Interviewer: The target is UPF0102 protein SAMN02910406_01654 from Oscillospiraceae: MQKKQNSRDIGEDYVCGYLRENGYEILERNFTVRGGEIDIIASQGNKIAFVEVKTRKVGALTTGESAITYTKKQRLIKTARVYLSKKNIKAFCRFDVAVVHHDGGKVVFFKYYRSAFDASSK

The starting binder is a nanobody, numbered sequentially along its chain: QVQLVEYGGGSVQAGGYLRLSCVASGSTFYILRRGWYRQAPGKERELVASINVGGSTKYADSVKGRFTISRDNAKNTVYLQMNSLKPEDTAVYYCAARRIGGSGFDYWGQGTQVTVSS

Structure prediction before any mutation:
Amino acid sequence: MQKKQNSRDIGEDYVCGYLRENGYEILERNFTVRGGEIDIIASQGNKIAFVEVKTRKVGALTTGESAITYTKKQRLIKTARVYLSKKNIKAFCRFDVAVVHHDGGKVVFFKYYRSAFDASSK
Amino acid sequence: QVQLVEYGGGSVQAGGYLRLSCVASGSTFYILRRGWYRQAPGKERELVASINVGGSTKYADSVKGRFTISRDNAKNTVYLQMNSLKPEDTAVYYCAARRIGGSGFDYWGQGTQVTVSS
């Protein structure tokens, strides 16, 4: 099946393209376990970045860029630890946020926040 | 320190198949991509196939549709299924691994001979 990008995938595909252009290797997309999901997992240098992608269609309800809640941060951290254990990886880790707004299937706003939080954050 | 050991090389006639395996041992915690290279006499070593920890694969054009790379994480093993073998596939096949922070493949096996006779 030759897939046409759906609205949900537009943001993630754009972020993966950005990451590849910036020297990242994409390790996994949509890693899901009970209790959590990570949108993109990528490596650059000696670090693994766990990336949360926030995608919004222009003209939808506008909530702005909300900070990731404490509960969401804890779920992301736990899910990342499961990933590392499952893959038997030890590495320095980073948690990033990418914001994508699209209109008519075209990205019209993009911002990438490196190290939006770390595993010791509260 | 990572050790890589290849198994499954040998001689077959054209049209045949072989399955190579590569067992990794040691400090494998930092390995993010594993692959197979081959080198025929008088030729440069070339990538055949690679796979990362998430299952993303790459293949040389000359082997697409005939060779399949796969992995078994529980056994720290990567496989190369080689179907529809041709005499030009004759080479020493090397298992290789790339660590986090590496710029290329950092660890190599000793190689296993594959010979395809017409």
């Amino acid at each position: 099946m030759q897939k046409k990008q759906n609205s949900r995938d537009i943001g993630e595909d754009y972020v993966c393209g950005y990451l590849r252009e910036n020297g990242y290797e994409i390790l996994e997309r949509n890693f899901t376990v009970r209790g959590g999901e990570i949108d993109i997992i990528a490596s650059q240098g000696n670090k693994i970045a766990f990336v949360e992608v926030k995608t919004r269609k222009v003209g939808a309800l506008t909530t702005g860029e909300s900070a990731i809640t404490y509960t969401k941060k804890q779920r992301l951290i736990k899910t990342a630890r499961v990933y590392l254990s499952k893959k038997n990886i030890k590495a320095f880790c980073r948690f990033d946020v990418a914001v994508v707004h699209h209109d008519g299937g075209k990205v019209v706003f993009f911002k990438y926040y490196r190290s939006a939080f770390d595993a010791s954050s509260k | 320190q990572v050790q890589l050991v290849e198994y499954g090389g040998g001689s077959v006639q054209a049209g045949g198949y072989l399955r190579l395996s590569c067992v990794a041992s040691g400090s494998t915690f930092y390995i993010l991509r594993r692959g197979w290279y081959r080198q025929a006499p008088g030729k440069e070593r070339e990538l055949v196939a690679s796979i990362n920890v998430g299952g993303s694969t790459k293949y040389a054009d000359s082997v697409k549709g005939r060779f399949t790379i796969s992995r078994d994480n529980a056994k720290n093993t990567v496989y190369l299924q080689m179907n529809s073998l041709k005499p030009e596939d004759t080479a020493v096949y090397y298992c290789a691994a790339r660590r986090i922070g590496g710029s290329g493949f950092d660890y190599w096996g000793q190689g296993t001979q594959v010979t395809v006779s017409s």

Designer: Every structure and binding outcome here comes from prediction, not measurement.

Interviewer: The first step is F29G in CDR1. Binder Phe29 rests against target Asn88 and Lys90, and its backbone hydrogen-bonds to that of Lys90. Is the variant predicted to outperform the starting design at binding?

Designer: Yes, it is, and it becomes the working design. Gly29 keeps the backbone bond, while binder Tyr30, Leu32 and Asn52 gain contacts with target Ala91, Ile48 and Leu27, respectively. Removing the side chain probably lets the loop settle into a better fit.

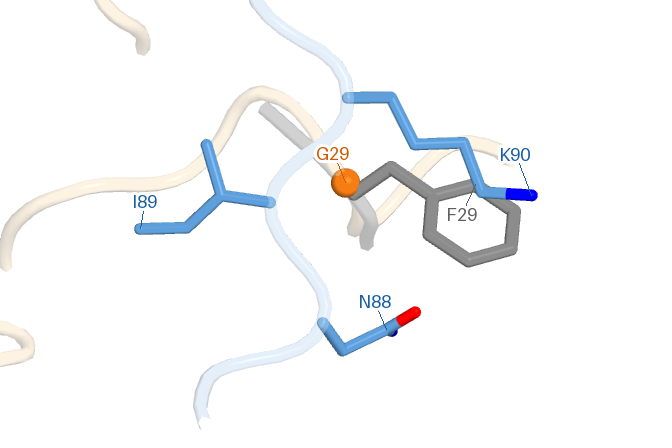
F29G is shown with the old side chain in gray, the new residue in orange, and target Asn88, Ile89 and Lys90 in blue. Dashes in these pictures mark polar contacts in a single prediction; some don't hold up in repeat predictions, and the text doesn't count them.

Interviewer: In CDR3, R98T replaces an arginine that forms a salt bridge with target Glu25. Does it gain or lose affinity relative to the working design?

Designer: It loses a great deal of predicted affinity and is dropped. No reliable binding arrangement emerges. Threonine is short and neutral, so losing the charge pair is the likely cause.

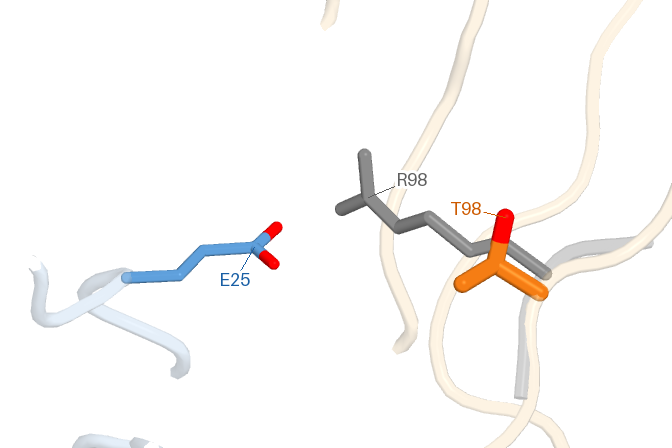
R98T is shown with target Glu25.

Interviewer: T28S changes a CDR1 threonine that only grazes target Asn88. True or false: it would impair recognition?

Designer: True, predicted recognition is badly impaired, and Thr28 stays. The variant cannot be placed on the target with confidence. So faint a contact does not explain why removing one methyl group costs so much.

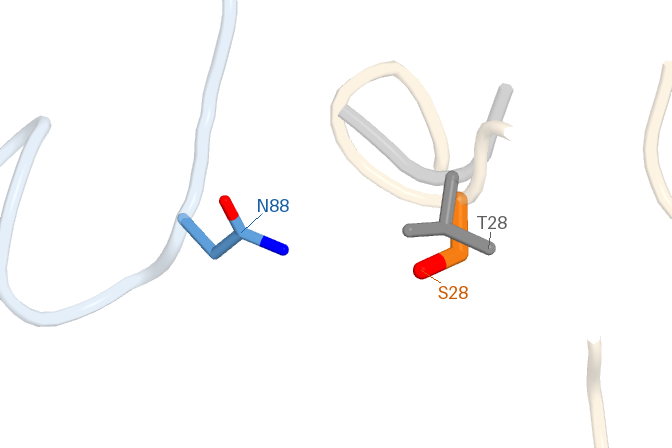
T28S appears beside target Asn88.

Interviewer: The next step pairs L32V with R98F. Binder Leu32 touches target Ile48, and binder Arg98 pairs with target Glu25. Does this variant outperform the working design?

Designer: No, it is predicted to bind far worse, with no dependable placement, and neither mutation is kept. Phenylalanine cannot form the salt bridge, which may be reason enough, but the shorter valine could also contribute.

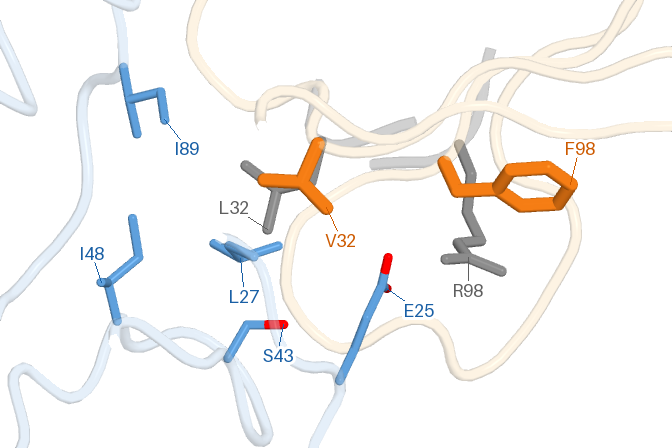
L32V and R98F are shown with target Glu25, Leu27, Ser43, Ile48 and Ile89.

Interviewer: Binder Arg33, in CDR1, also forms a salt bridge with target Glu25. Does R33K gain or lose affinity?

Designer: It loses predicted affinity, so Arg33 stays. Lysine keeps the salt bridge, but the hydrogen bond from binder Asn52 to the same glutamate disappears. Charge alone seems insufficient: arginine's broad, flat tip may help organize the polar groups around it.

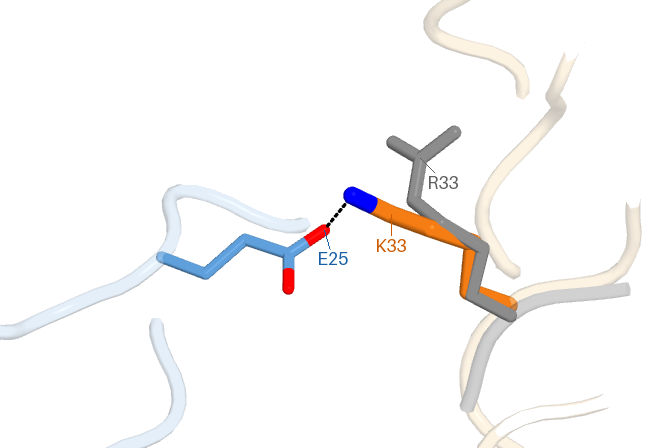
R33K is drawn with target Glu25.

Interviewer: In CDR2, Asn52 hydrogen-bonds to target Glu25 and the backbone of target Ile26, and lies against target Leu27. Is it true that N52Y would impair recognition?

Designer: Yes, severely in the prediction, and it is set aside. The model finds no convincing complex. Tyrosine is probably too large to reproduce the two hydrogen bonds of a compact amide.

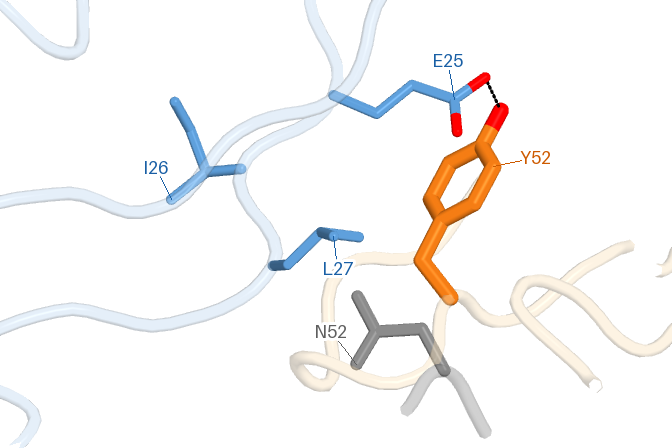
N52Y is shown with target Glu25, Ile26 and Leu27.

Interviewer: Now L32I comes with G102S. Binder Leu32 contacts target Ile48, while Gly102 in CDR3 has no lasting target contact. Does the pair outperform the working design?

Designer: Yes, it is predicted to bind better, and both mutations join F29G in the working design. Ile32 lies against target Leu27 and Ser43, while Ser102 still has no consistent partner. Isoleucine branches closer to the backbone than leucine and may suit this surface better, though neither mutation can be credited alone.

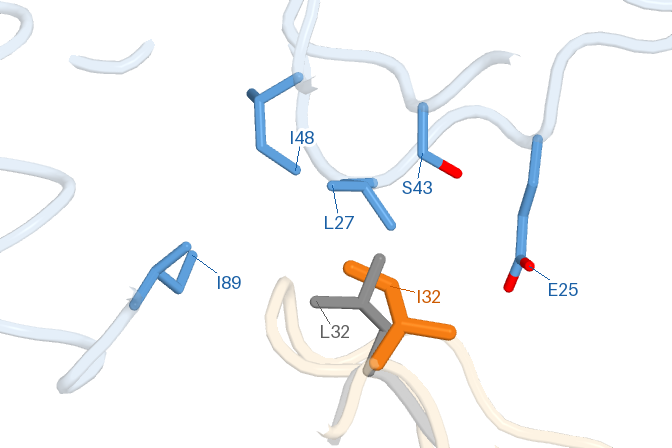
L32I is shown among target Glu25, Leu27, Ser43, Ile48 and Ile89.

Interviewer: Take G29L with Y30I. Binder Gly29 bonds to the backbone of target Lys90, and binder Tyr30 rests on target Lys90 and Ala91. Is affinity gained or lost?

Designer: Predicted affinity falls sharply, and both are discarded. Leu29 keeps the backbone bond and touches target Asn88 and Lys90, but Ile30 has no steady contact. Binder Ile32 also loses target Ser43, and binder Ile100 loses target Ala91. Either mutation could be disturbing the fit.

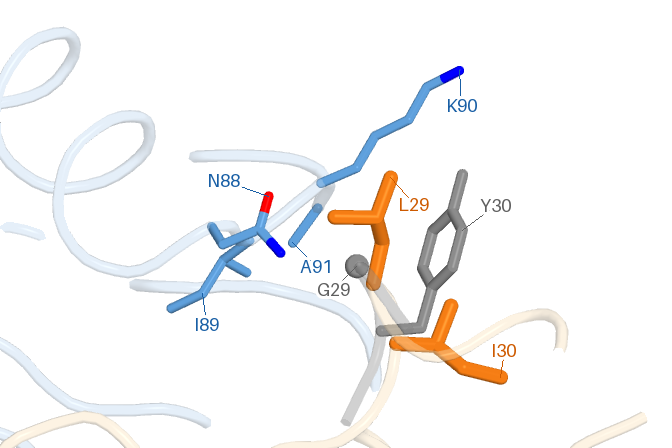
G29L and Y30I appear with target Asn88, Ile89, Lys90 and Ala91.

Interviewer: Next are G54L and I100M together. Gly54 in CDR2 brushes target Leu27, Glu28 and Tyr83. Ile100 in CDR3 nestles among target Ser43, Asn46, Lys47, Ile48 and Ala91. True or false: the pair would impair recognition?

Designer: True, modelled recognition is much poorer, and neither is kept. The binding position becomes uncertain. Leucine may crowd CDR2, and flexible methionine may fill the isoleucine's site less well, but this step cannot separate them.

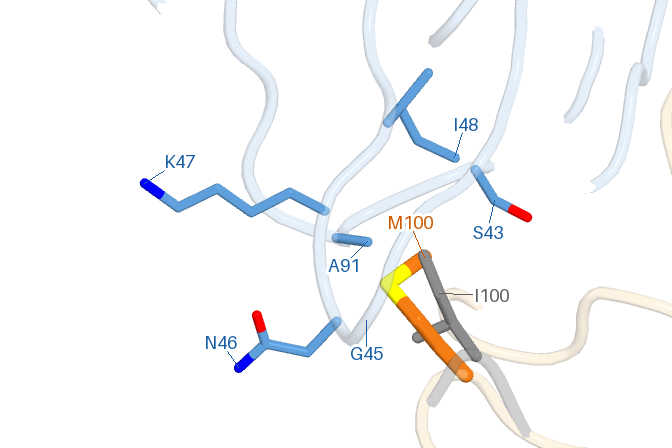
I100M is overlaid on the earlier design's pose, with target Ser43, Gly45, Asn46, Lys47, Ile48 and Ala91.

Interviewer: R98G and G101E both alter CDR3, where Arg98 pairs with target Glu25 and Gly101 makes a backbone hydrogen bond with target Gly45. Does this variant outperform the working design?

Designer: No, its predicted binding is far weaker, and it is dropped. Glu101 keeps the backbone bond and touches target Asn46, but Gly98 holds no contact. Binder Ile32 loses target Leu27 and Ser43, and binder Ile100 loses target Ala91. The missing salt bridge is a plausible cause, as with R98T, though Glu101 may share the blame.

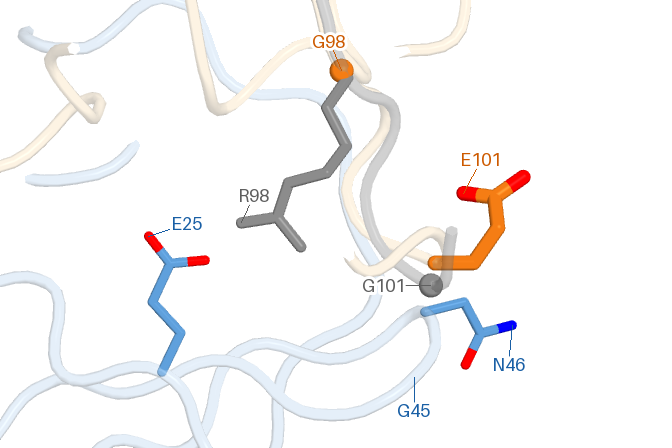
R98G and G101E are drawn with target Glu25, Gly45 and Asn46.

Interviewer: G29W puts a large aromatic group where the binder has only its backbone bond to target Lys90. Does affinity rise or fall?

Designer: Predicted affinity falls steeply, so Gly29 stays. Tryptophan retains the bond and leans on target Asn88 and Lys90, but binder Tyr30, Ile32 and Asn52 lose target Ala91, Ser43 and Leu27, respectively. The local packing seems to come at the expense of the wider interface.

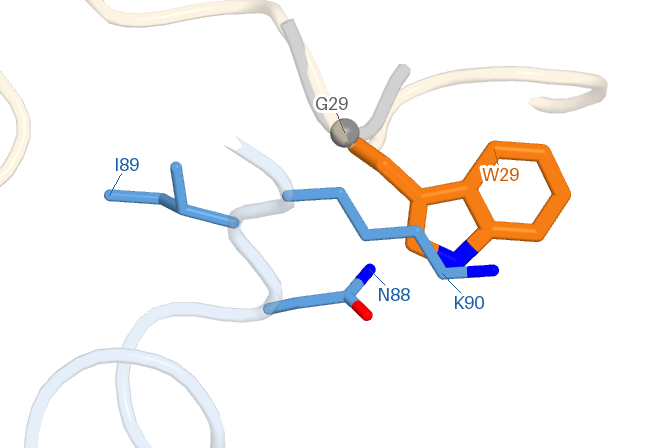
G29W is shown with target Asn88, Ile89 and Lys90.

Interviewer: G29A adds just a methyl group to that backbone-bonded glycine. Would it be true to say recognition suffers?

Designer: Yes, it is predicted to suffer greatly, and alanine is not kept. It preserves the bond and touches target Lys90, yet binder Tyr30 and Ile100 both lose target Ala91, and binder Ile32 loses target Ser43. Even a methyl may be too much, or the loop may need glycine's backbone freedom.

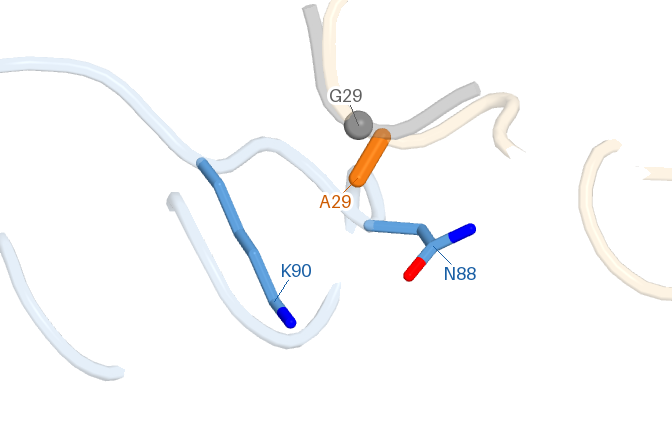
G29A appears beside target Asn88 and Lys90.

Interviewer: G29Y places tyrosine at the same link to target Lys90. Does it outperform the working design?

Designer: No, it is expected to bind far worse and is set aside. The backbone bond persists, and the ring lies along target Asn88, Ile89 and Lys90. However, binder Tyr30 loses target Ala91, and binder Ile32 loses target Leu27 and Ser43, suggesting that the ring displaces its neighbors in CDR1.

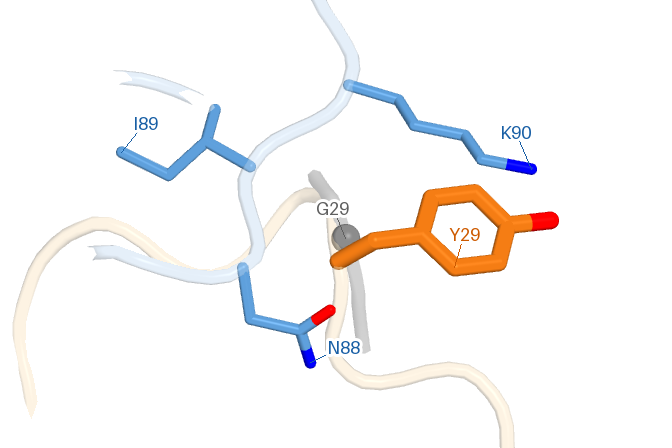
G29Y is drawn with target Asn88, Ile89 and Lys90.

Interviewer: G29S gives that glycine's position a small polar side chain beside target Lys90. Is that a gain or a loss in affinity?

Designer: A large predicted loss, so glycine remains. Serine keeps the backbone bond, touches target Lys90 and adds a hydrogen bond to target Asn88. The same neighboring contacts vanish as with alanine, and the extra bond apparently cannot compensate.

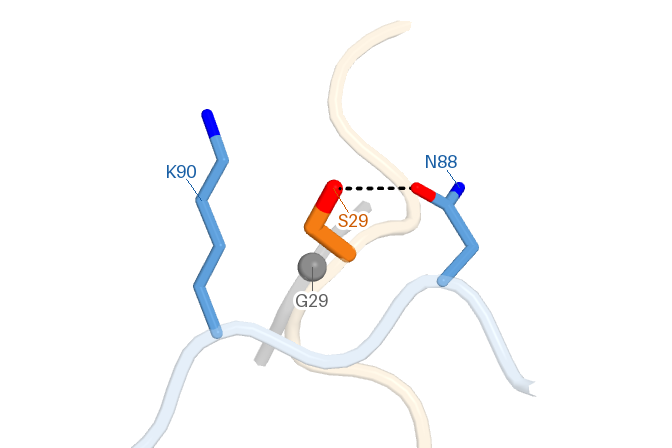
G29S is shown with target Asn88 and Lys90.

Interviewer: G29I with I100N changes both the glycine bonded to target Lys90 and the isoleucine seated among target Ser43, Asn46, Lys47, Ile48 and Ala91. True or false: recognition would be impaired?

Designer: True, the predicted impairment is large, and both are dropped. There is no trustworthy complex to inspect. Isoleucine may restrict CDR1, and polar asparagine may suit a partly hydrophobic site poorly, but their shares are unknown.

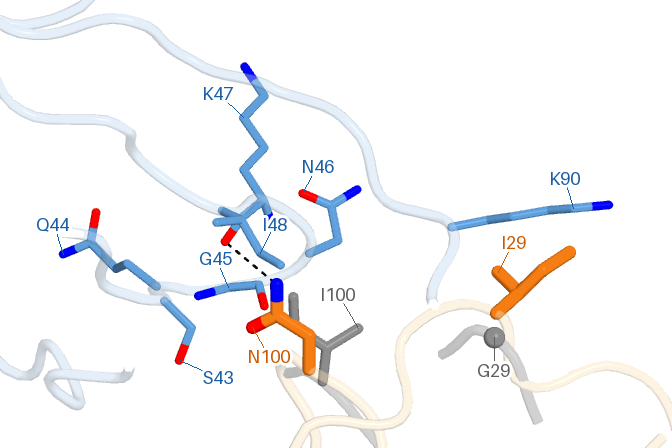
G29I and I100N appear with target residues including Ser43, Asn46, Lys47, Ile48 and Lys90.

Interviewer: G54L now comes alone, at the glycine that skims target Leu27, Glu28 and Tyr83. Does it outperform the working design?

Designer: No, computed binding is far worse, with no clear placement, and Gly54 stays. The CDR2 turn may lack room for leucine or need glycine's flexibility. Because G54L is damaging by itself, its earlier pairing says little about I100M.

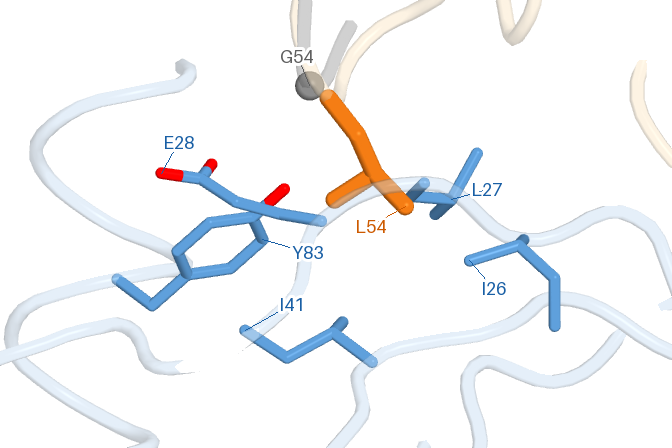
G54L is overlaid on the earlier design's pose, with target Ile26, Leu27, Glu28, Ile41 and Tyr83.

Interviewer: Y30T replaces the binder ring that rests on target Lys90 and Ala91. Does it gain or lose affinity?

Designer: It loses heavily in predicted affinity, so Tyr30 is retained. Threonine only grazes target Lys90. Binder Ile32 loses target Leu27 and Ser43, and binder Ile100 loses target Ala91. The ring probably braces the interface with a reach that threonine, like isoleucine earlier, lacks.

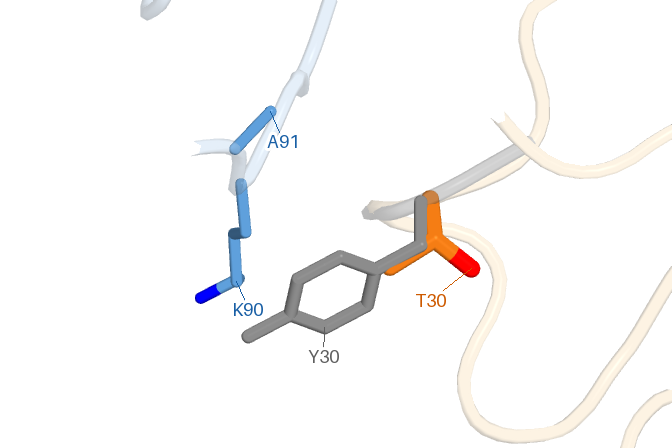
Y30T is shown with target Lys90 and Ala91.

Interviewer: G29R and R33P change the glycine bonded to target Lys90 and an arginine paired with target Glu25. Is it true that they would impair recognition?

Designer: Yes, predicted recognition is far poorer, and neither is kept. No credible binding arrangement appears. Proline removes the charge and constrains the backbone, while Arg29 replaces a favored glycine, so both could contribute.

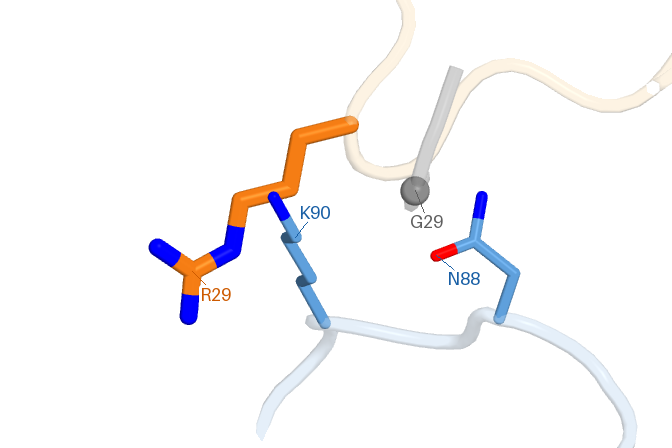
G29R is overlaid on the earlier design's pose, beside target Asn88 and Lys90.

Interviewer: N52K and G55R both sit in CDR2. Asn52 bonds to target Glu25 and Ile26 and touches target Leu27, which binder Gly55 barely reaches. Does this variant outperform the working design?

Designer: No, it is predicted to bind much worse and is discarded. Its position on the target is unresolved. Positive charge might seem suited to target Glu25, but these long side chains may crowd the turn and sacrifice asparagine's hydrogen bonds.

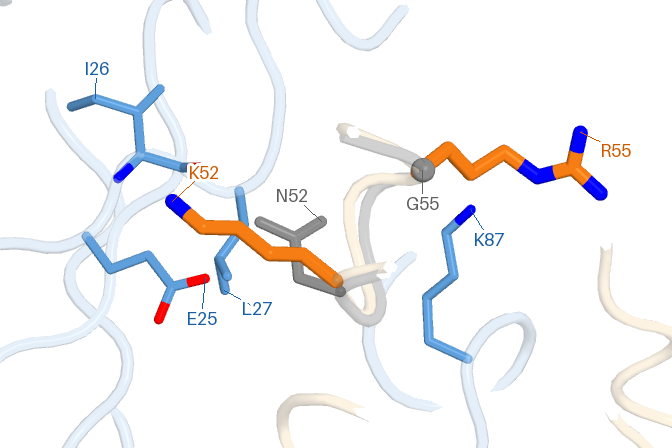
N52K and G55R are overlaid on the earlier design's pose, with target Glu25, Ile26, Leu27 and Lys87.

Interviewer: Which design is best overall?

Designer: The one carrying F29G, L32I and G102S. It is predicted to bind far better than the start, with moderate confidence in the modelled interface. Its sequence is: QVQLVEYGGGSVQAGGYLRLSCVASGSTGYIIRRGWYRQAPGKERELVASINVGGSTKYADSVKGRFTISRDNAKNTVYLQMNSLKPEDTAVYYCAARRIGSSGFDYWGQGTQVTVSS

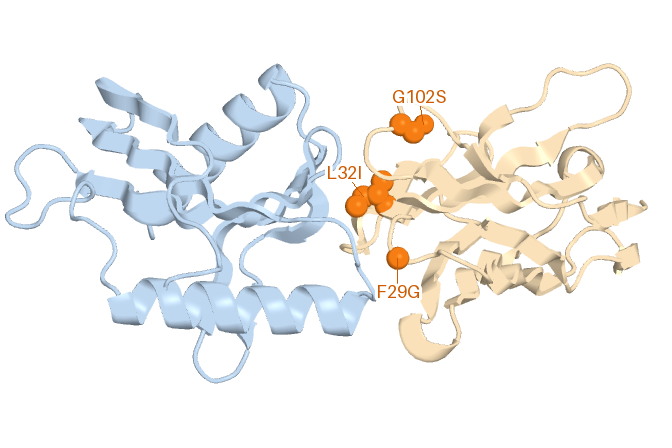
The final complex has the target in pale blue and the binder in pale orange, with side chains that differ from the start as orange spheres.

Interviewer: What does this target want from a binder?

Designer: The predictions favor a polar cluster around target Glu25: salt bridges from binder Arg33 and Arg98, plus the compact amide of binder Asn52, which also reaches the target's Ile26 backbone.

Around it they favor close packing. The binder's aromatic Tyr30 covers target Lys90 and Ala91. Among its branched hydrophobic residues, Ile32 meets target Leu27 and Ser43, Val53 meets target Leu27 and Ile89, and Ile100 sits by target Ile48 and Ala91. The evidence for these three is less direct, since Val53 is never varied and the others change only in pairs.

Binder Gly29 and Gly101 supply backbone hydrogen bonds to target Lys90 and Gly45. At position 29, glycine beats every alternative tried, even those that add local contacts.

The predictions argue against any side chain at binder position 29, bulk at 52 or 54, serine at 28, loss of the Tyr30 ring, and replacement of either arginine, even by lysine at 33.